A binder for this site on hypoxanthine phosphoribosyltransferase faces a problem of mixed chemistry. Nonpolar side chains from the target's helices and strands lie among lysines, arginines and acids, so covering the greasy surface also means accommodating nearby charges. Every structure and binding effect described here is a computational prediction, not a measurement.

Target sequence: MKERVEVMISADAISKRLEEMAEQIYEDFGGEQVELVCVLKGAVMTLTELSKRLKMPVTMSFMDVSSYGNGTESSGKIKILRDLDEDISGKNVLLIEDIIDSGRTLSHLRDLLLKREPKSFKICTLLDKPDRRVADVPVDYVGFTIPDAFVVGYGLDYAQRYRNLNYVGILHFDEA

The starting binder, a 63-residue minibinder that meets the target with two helices: SDDDESEELRVLMEQFLDLIKHMKERNDELIENLKNTFISILKKDGMDELAEEFEKRMEEIMQ

Structure prediction before any mutation:
Amino acid sequence: MKERVEVMISADAISKRLEEMAEQIYEDFGGEQVELVCVLKGAVMTLTELSKRLKMPVTMSFMDVSSYGNGTESSGKIKILRDLDEDISGKNVLLIEDIIDSGRTLSHLRDLLLKREPKSFKICTLLDKPDRRVADVPVDYVGFTIPDAFVVGYGLDYAQRYRNLNYVGILHFDEA
Amino acid sequence: SDDDESEELRVLMEQFLDLIKHMKERNDELIENLKNTFISILKKDGMDELAEEFEKRMEEIMQ
């Protein structure tokens, strides 16, 4: 098997879209301070590039989560490997993720964070893969809606590779 | 492998350094938070040498 990456969404397209989303985020939060909650590791590049374009005051917190159990279908639970360092109660929170597909992990994370009683709570994903959706989760800001393809880059990896590509690509497995 | 894990964390280091470089003129308190966050990640994974490199590169950025 030979791995090949086909560009799906160029770096320039992502940059333009991040500018558009940052403008909408600014308007929706009324220029108020926003706590950006970043899910490690996949969302760090999106967080970084989005934060360069956000004009309101921002603070940042990082968390790390995994699916509880093993195998192809998780039990729907998440395990917090690293929790946020600060309380989000009373803050305007924007959760940053690289992709939503099934929505199970994001739905569980949303419920968990809402119990901490932020002042407001919104979700931003760079990618949305709705054909895989099984859990209804409102995502407030979507960079790109994509088809059911295996994607890498801009924080998305395959076997810990490709995460640092500045574009989103389709990963193909070709015969040698 | 340990080499793949170290390379993955080096990619993450470059992302944090880029973020710090962008934010250093906007919010001094955020810079300390970003530093402590990444150092904590590295030390939890036993990457003390990379943590030392990160601190040196941060000092260069903050000059």

Each candidate is made from, and compared with, the best design so far, called the template.

## Position 8

What does E8D do to a binder glutamate that lies against target K41 and Q160 and pairs with R163, close to the like charge of D157?

The candidate is expected to be a stronger binder and becomes the template. D8 forms salt bridges with both K41 and R163 and is no longer near D157. The shorter side chain probably places its charge better.

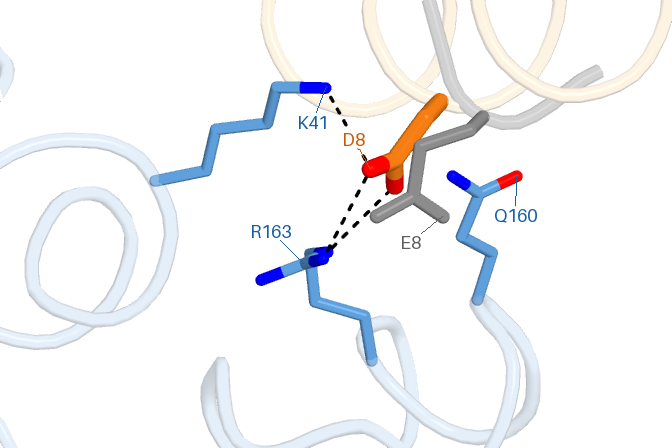
Binder edit E8D beside target K41, Q160 and R163, with the old side chain gray, the new one orange and target residues blue. Each close-up shows one of several predicted models, with close polar atoms joined by dashes; a bond that most other predictions lack is treated as absent in the text.

## Position 12

Binder L12 rests on target K41 and V44. How does L12Y fare?

The calculation strongly disfavors it. Y12 keeps those neighbors and adds a hydrogen bond to the K41 backbone, but the ring may be too bulky for this spot.

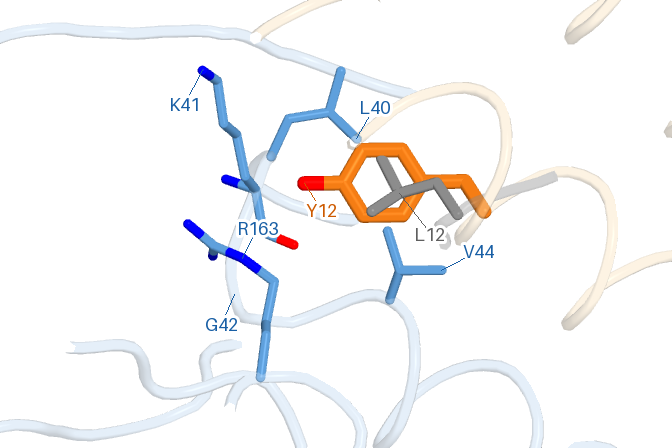
Binder edit L12Y with target K41, V44 and R163.

## Position 15

What follows from Q15M, where the binder's glutamine lies over target V44 and M45?

This edit is predicted to be beneficial and joins the template. M15 retains both contacts and also reaches target R163. A flexible, nonpolar chain likely suits this greasy patch better than an amide does.

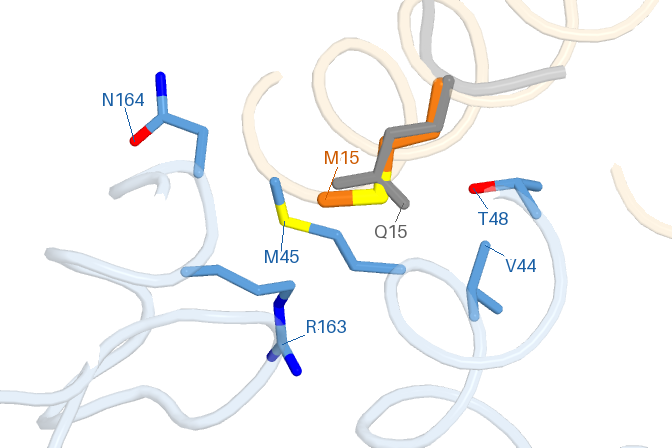
Binder edit Q15M with target V44, M45 and R163.

## Position 16

Binder F16 sits against target V44, T48 and F62. What is the effect of F16E?

It is predicted to be highly deleterious, and the binder has no reliable modelled placement. Replacing the ring with a carboxylate presumably removes nonpolar packing and puts a charge where it has no partner.

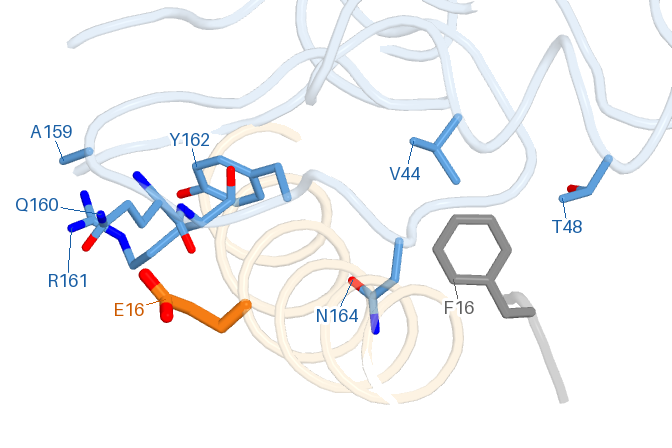
Binder edit F16E, laid onto the earlier design's pose, near target V44, T48 and N164.

## Position 18

Binder D18 pairs with target K52 but also lies near the like charge of E49. How does D18H change the balance?

A much weaker binder is expected, with no dependable arrangement of the complex. Histidine is mostly uncharged, so the lost attraction to K52 may outweigh any relief near E49.

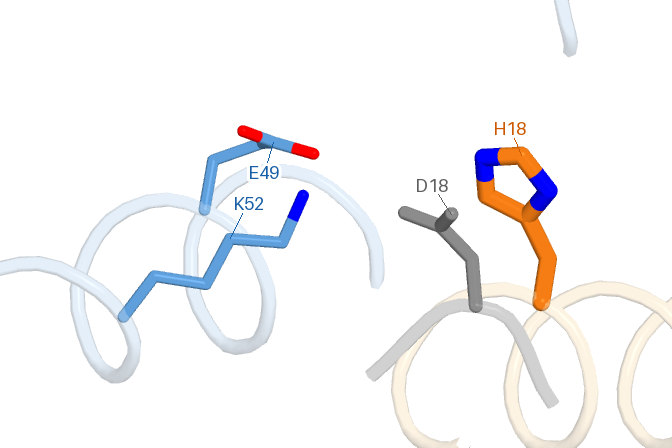
Binder edit D18H with target E49 and K52.

## Position 9

What happens with L9R, at a binder leucine that only grazes target K41?

The edit is heavily disfavored by the calculation. R9 brings positive charge close to K41, and the salt bridges from binder E5 to target K41 and from binder D45 to target R82 disappear. Repulsion near K41 is a plausible cause.

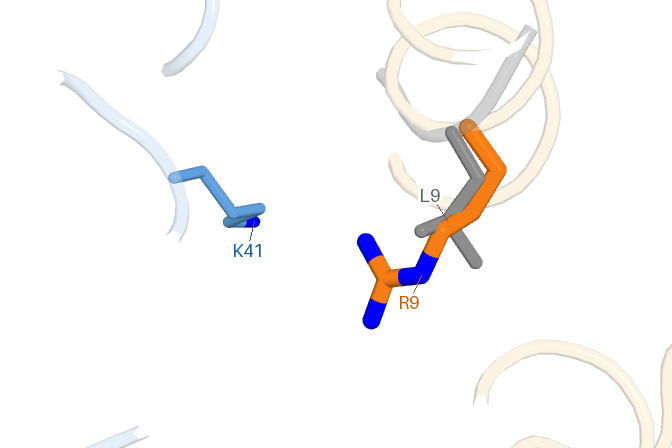
Binder edit L9R beside target K41.

## Positions 4 and 30

Binder D4 just brushes target Q160, while binder L30 covers target V58, T59 and M60. What do D4A and L30F do together?

The pair is predicted to be neutral, and the template stays. A4 remains marginal to the interface, and F30 touches V58 and M60 but not T59. Both positions may be tolerant, although opposing effects could cancel.

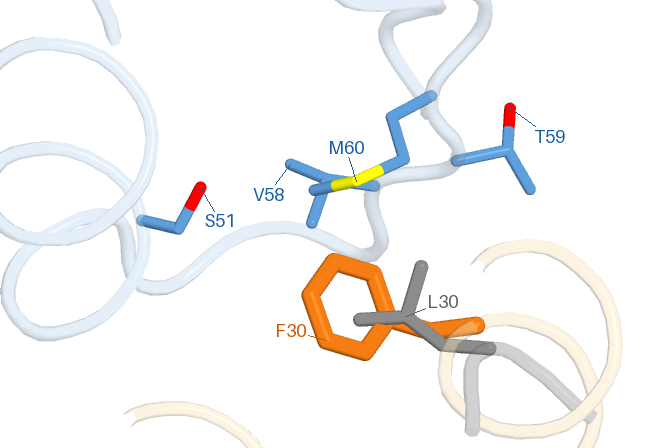
Binder edit L30F with target V58, T59 and M60.

## Position 12, phenylalanine

How does L12F compare with the binder's leucine against target K41 and V44?

This candidate is expected to be a weaker binder. F12 adds contact with target R163, but binder D8 leaves target Q160 and binder M15 leaves target V44. The ring seems to crowd its neighbors, consistent with the size problem suggested by tyrosine.

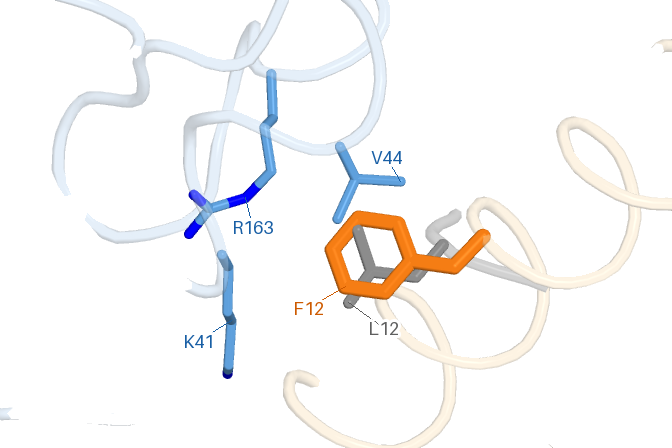
Binder edit L12F with target K41, V44 and R163.

## Positions 16 and 34

Binder F16 contacts target V44, T48 and F62, and binder L34 also meets F62. What comes of combining F16I and L34F?

The calculation disfavors the pair by a wide margin and finds no convincing binding mode. Shrinking one side chain while enlarging the other may spoil the fit around F62, but neither edit can be blamed individually.

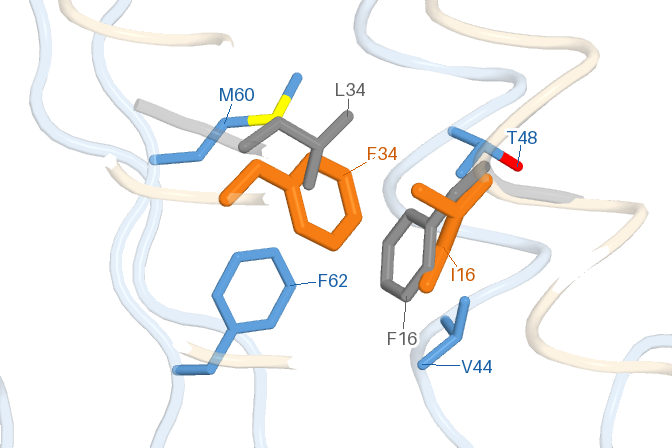
Binder edits F16I and L34F with target V44, T48, M60 and F62.

## Position 30, isoleucine

What does L30I change where the binder's leucine spans target V58, T59 and M60?

Predicted binding is about the same, so the edit is not kept. I30 holds T59 and M60 but lets go of V58, which suggests that the exact shape here matters little.

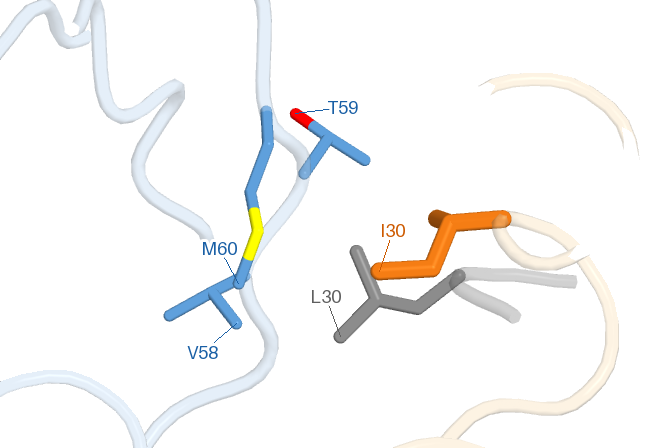
Binder edit L30I with target V58, T59 and M60.

## Position 15, lysine

Binder M15 lies across target V44, M45 and R163. What does M15K do?

It is predicted to be deleterious. K15 touches only M45, and binder D45 loses its bridge to target R82. Lysine is long and flexible like methionine, but its charged tip probably suits neither the nonpolar patch nor nearby R163.

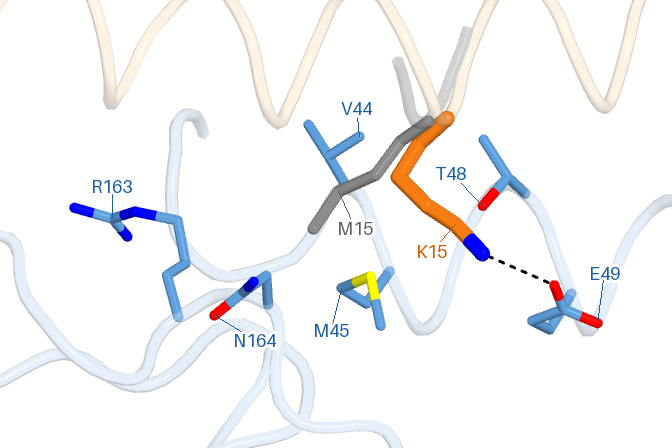
Binder edit M15K with target V44, M45 and R163.

## Position 19

What is the result of L19M, at a binder leucine nestled among target T48, K52 and M60?

The candidate is expected to be a far weaker binder. M19 trades K52 for target L47, and binder F16 loses contact with target T48. Leucine's branched shape may support the surrounding packing better, though these shifts do not fully explain so large a penalty.

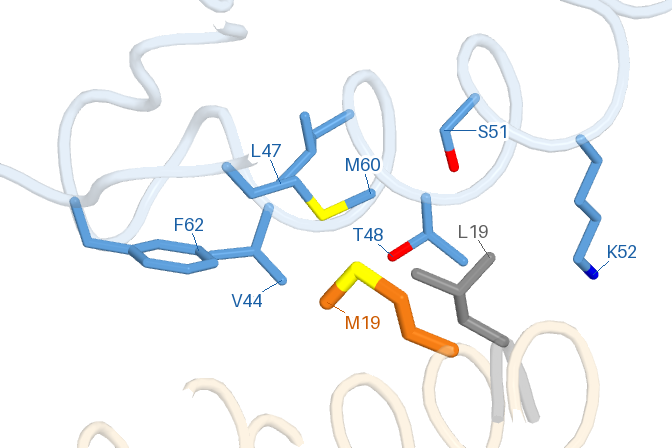
Binder edit L19M with target L47, T48, K52 and M60.

## Position 30, tyrosine

How does L30Y fare in place of the binder leucine on target V58, T59 and M60?

The calculation shows no real preference, and leucine stays. Y30 touches only M60. That is the contact shared by every residue tried here, so the position appears accommodating.

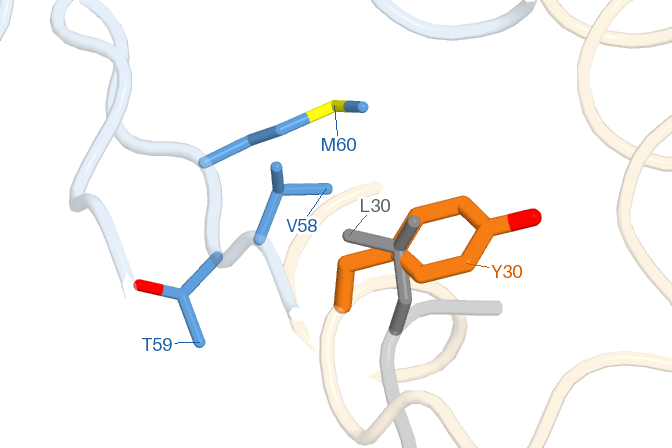
Binder edit L30Y with target V58, T59 and M60.

## Positions 34 and 45

Binder L34 leans on target F62, and binder D45 pairs with target R82. What do L34F and D45E do together?

They are predicted to be severely deleterious. F34 reaches target M60 as well as F62, while E45 makes no lasting contact. The same salt bridge vanishes in the neutral L30I and L30Y candidates, so suspicion falls on the bulk of F34, although that edit is never tested alone.

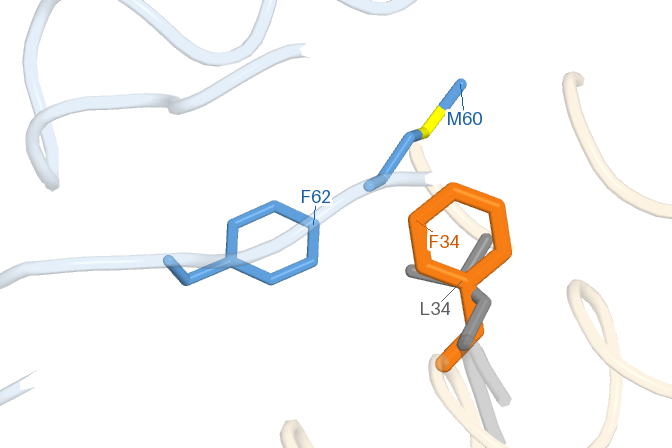
Binder edit L34F with target M60 and F62.

## Position 12, tyrosine again

The template now carries M15, and binder L12 still contacts target K41 and V44. What does L12Y do in this setting?

Again it is strongly disfavored by the calculation, this time without a trustworthy placement of the binder. Both aromatic residues fare worse than leucine, pointing to limited room, and tyrosine's hydroxyl may add to the cost.

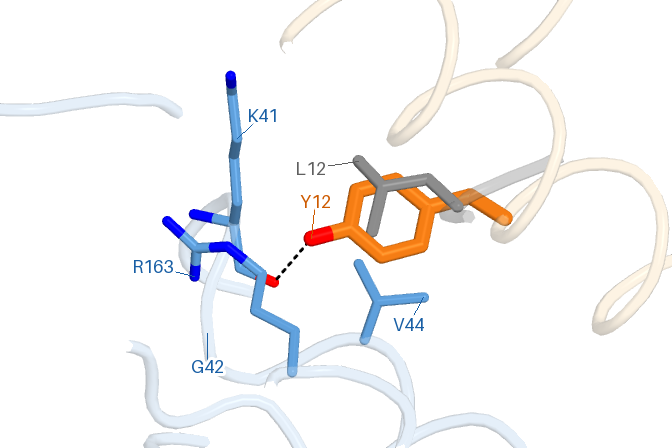
Binder edit L12Y with target K41, G42, V44 and R163.

## Positions 22 and 41

Binder H22 rests on target K52, and binder I41 on target R82. What follows from H22F together with I41V?

The pair is predicted to be beneficial, and both edits are kept. F22 stays on K52, while binder V41 contacts target L40 and F62 as well as R82. Phenylalanine may cover the lysine's hydrocarbon stem better, and the smaller valine may let the second helix settle closer. Their separate contributions are unknown.

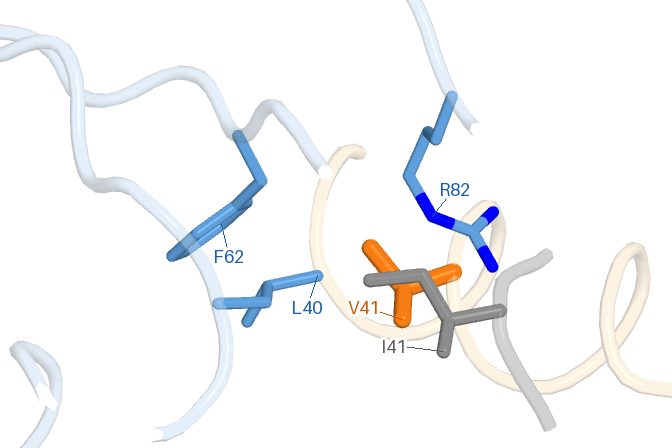
Binder edit I41V with target L40, F62 and R82.

## What the predictions favor

The best design carries E8D, Q15M, H22F and I41V. It is expected to be a much stronger binder than the start, and its interface is modelled with confidence.

Final sequence: SDDDESEDLRVLMEMFLDLIKFMKERNDELIENLKNTFISVLKKDGMDELAEEFEKRMEEIMQ

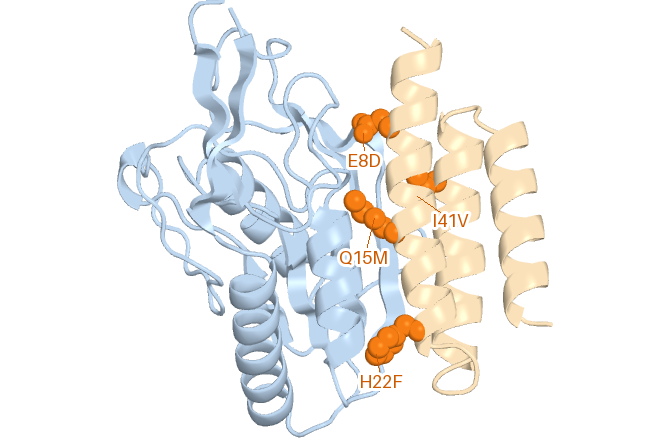
The final complex, with the target pale blue, the binder pale orange and side chains that differ from the start shown as orange spheres.

The predictions favor a closely fitted nonpolar center. On the binder's first helix, that means leucine at 12 and methionine at 15 over target V44, phenylalanine at 16 reaching target F62, and leucine at 19 against target T48 and M60. On the second helix, L34 and V41 meet target F62, while position 30 accepts several shapes. Binder F22, favored together with V41, covers target K52.

Around this center, the predictions favor acids facing the target's positive charges, especially binder D8 at target K41 and R163, and binder D18 at target K52. In the final model, binder E5 and D45 also pair with target K41 and R82, respectively.

The binder changes to avoid are positive charge at 9 or 15, aromatic rings at 12, an acid at 16, histidine in place of the acid at 18, and methionine at 19. Phenylalanine at 34 is suspect, since both pairs containing it are strongly disfavored.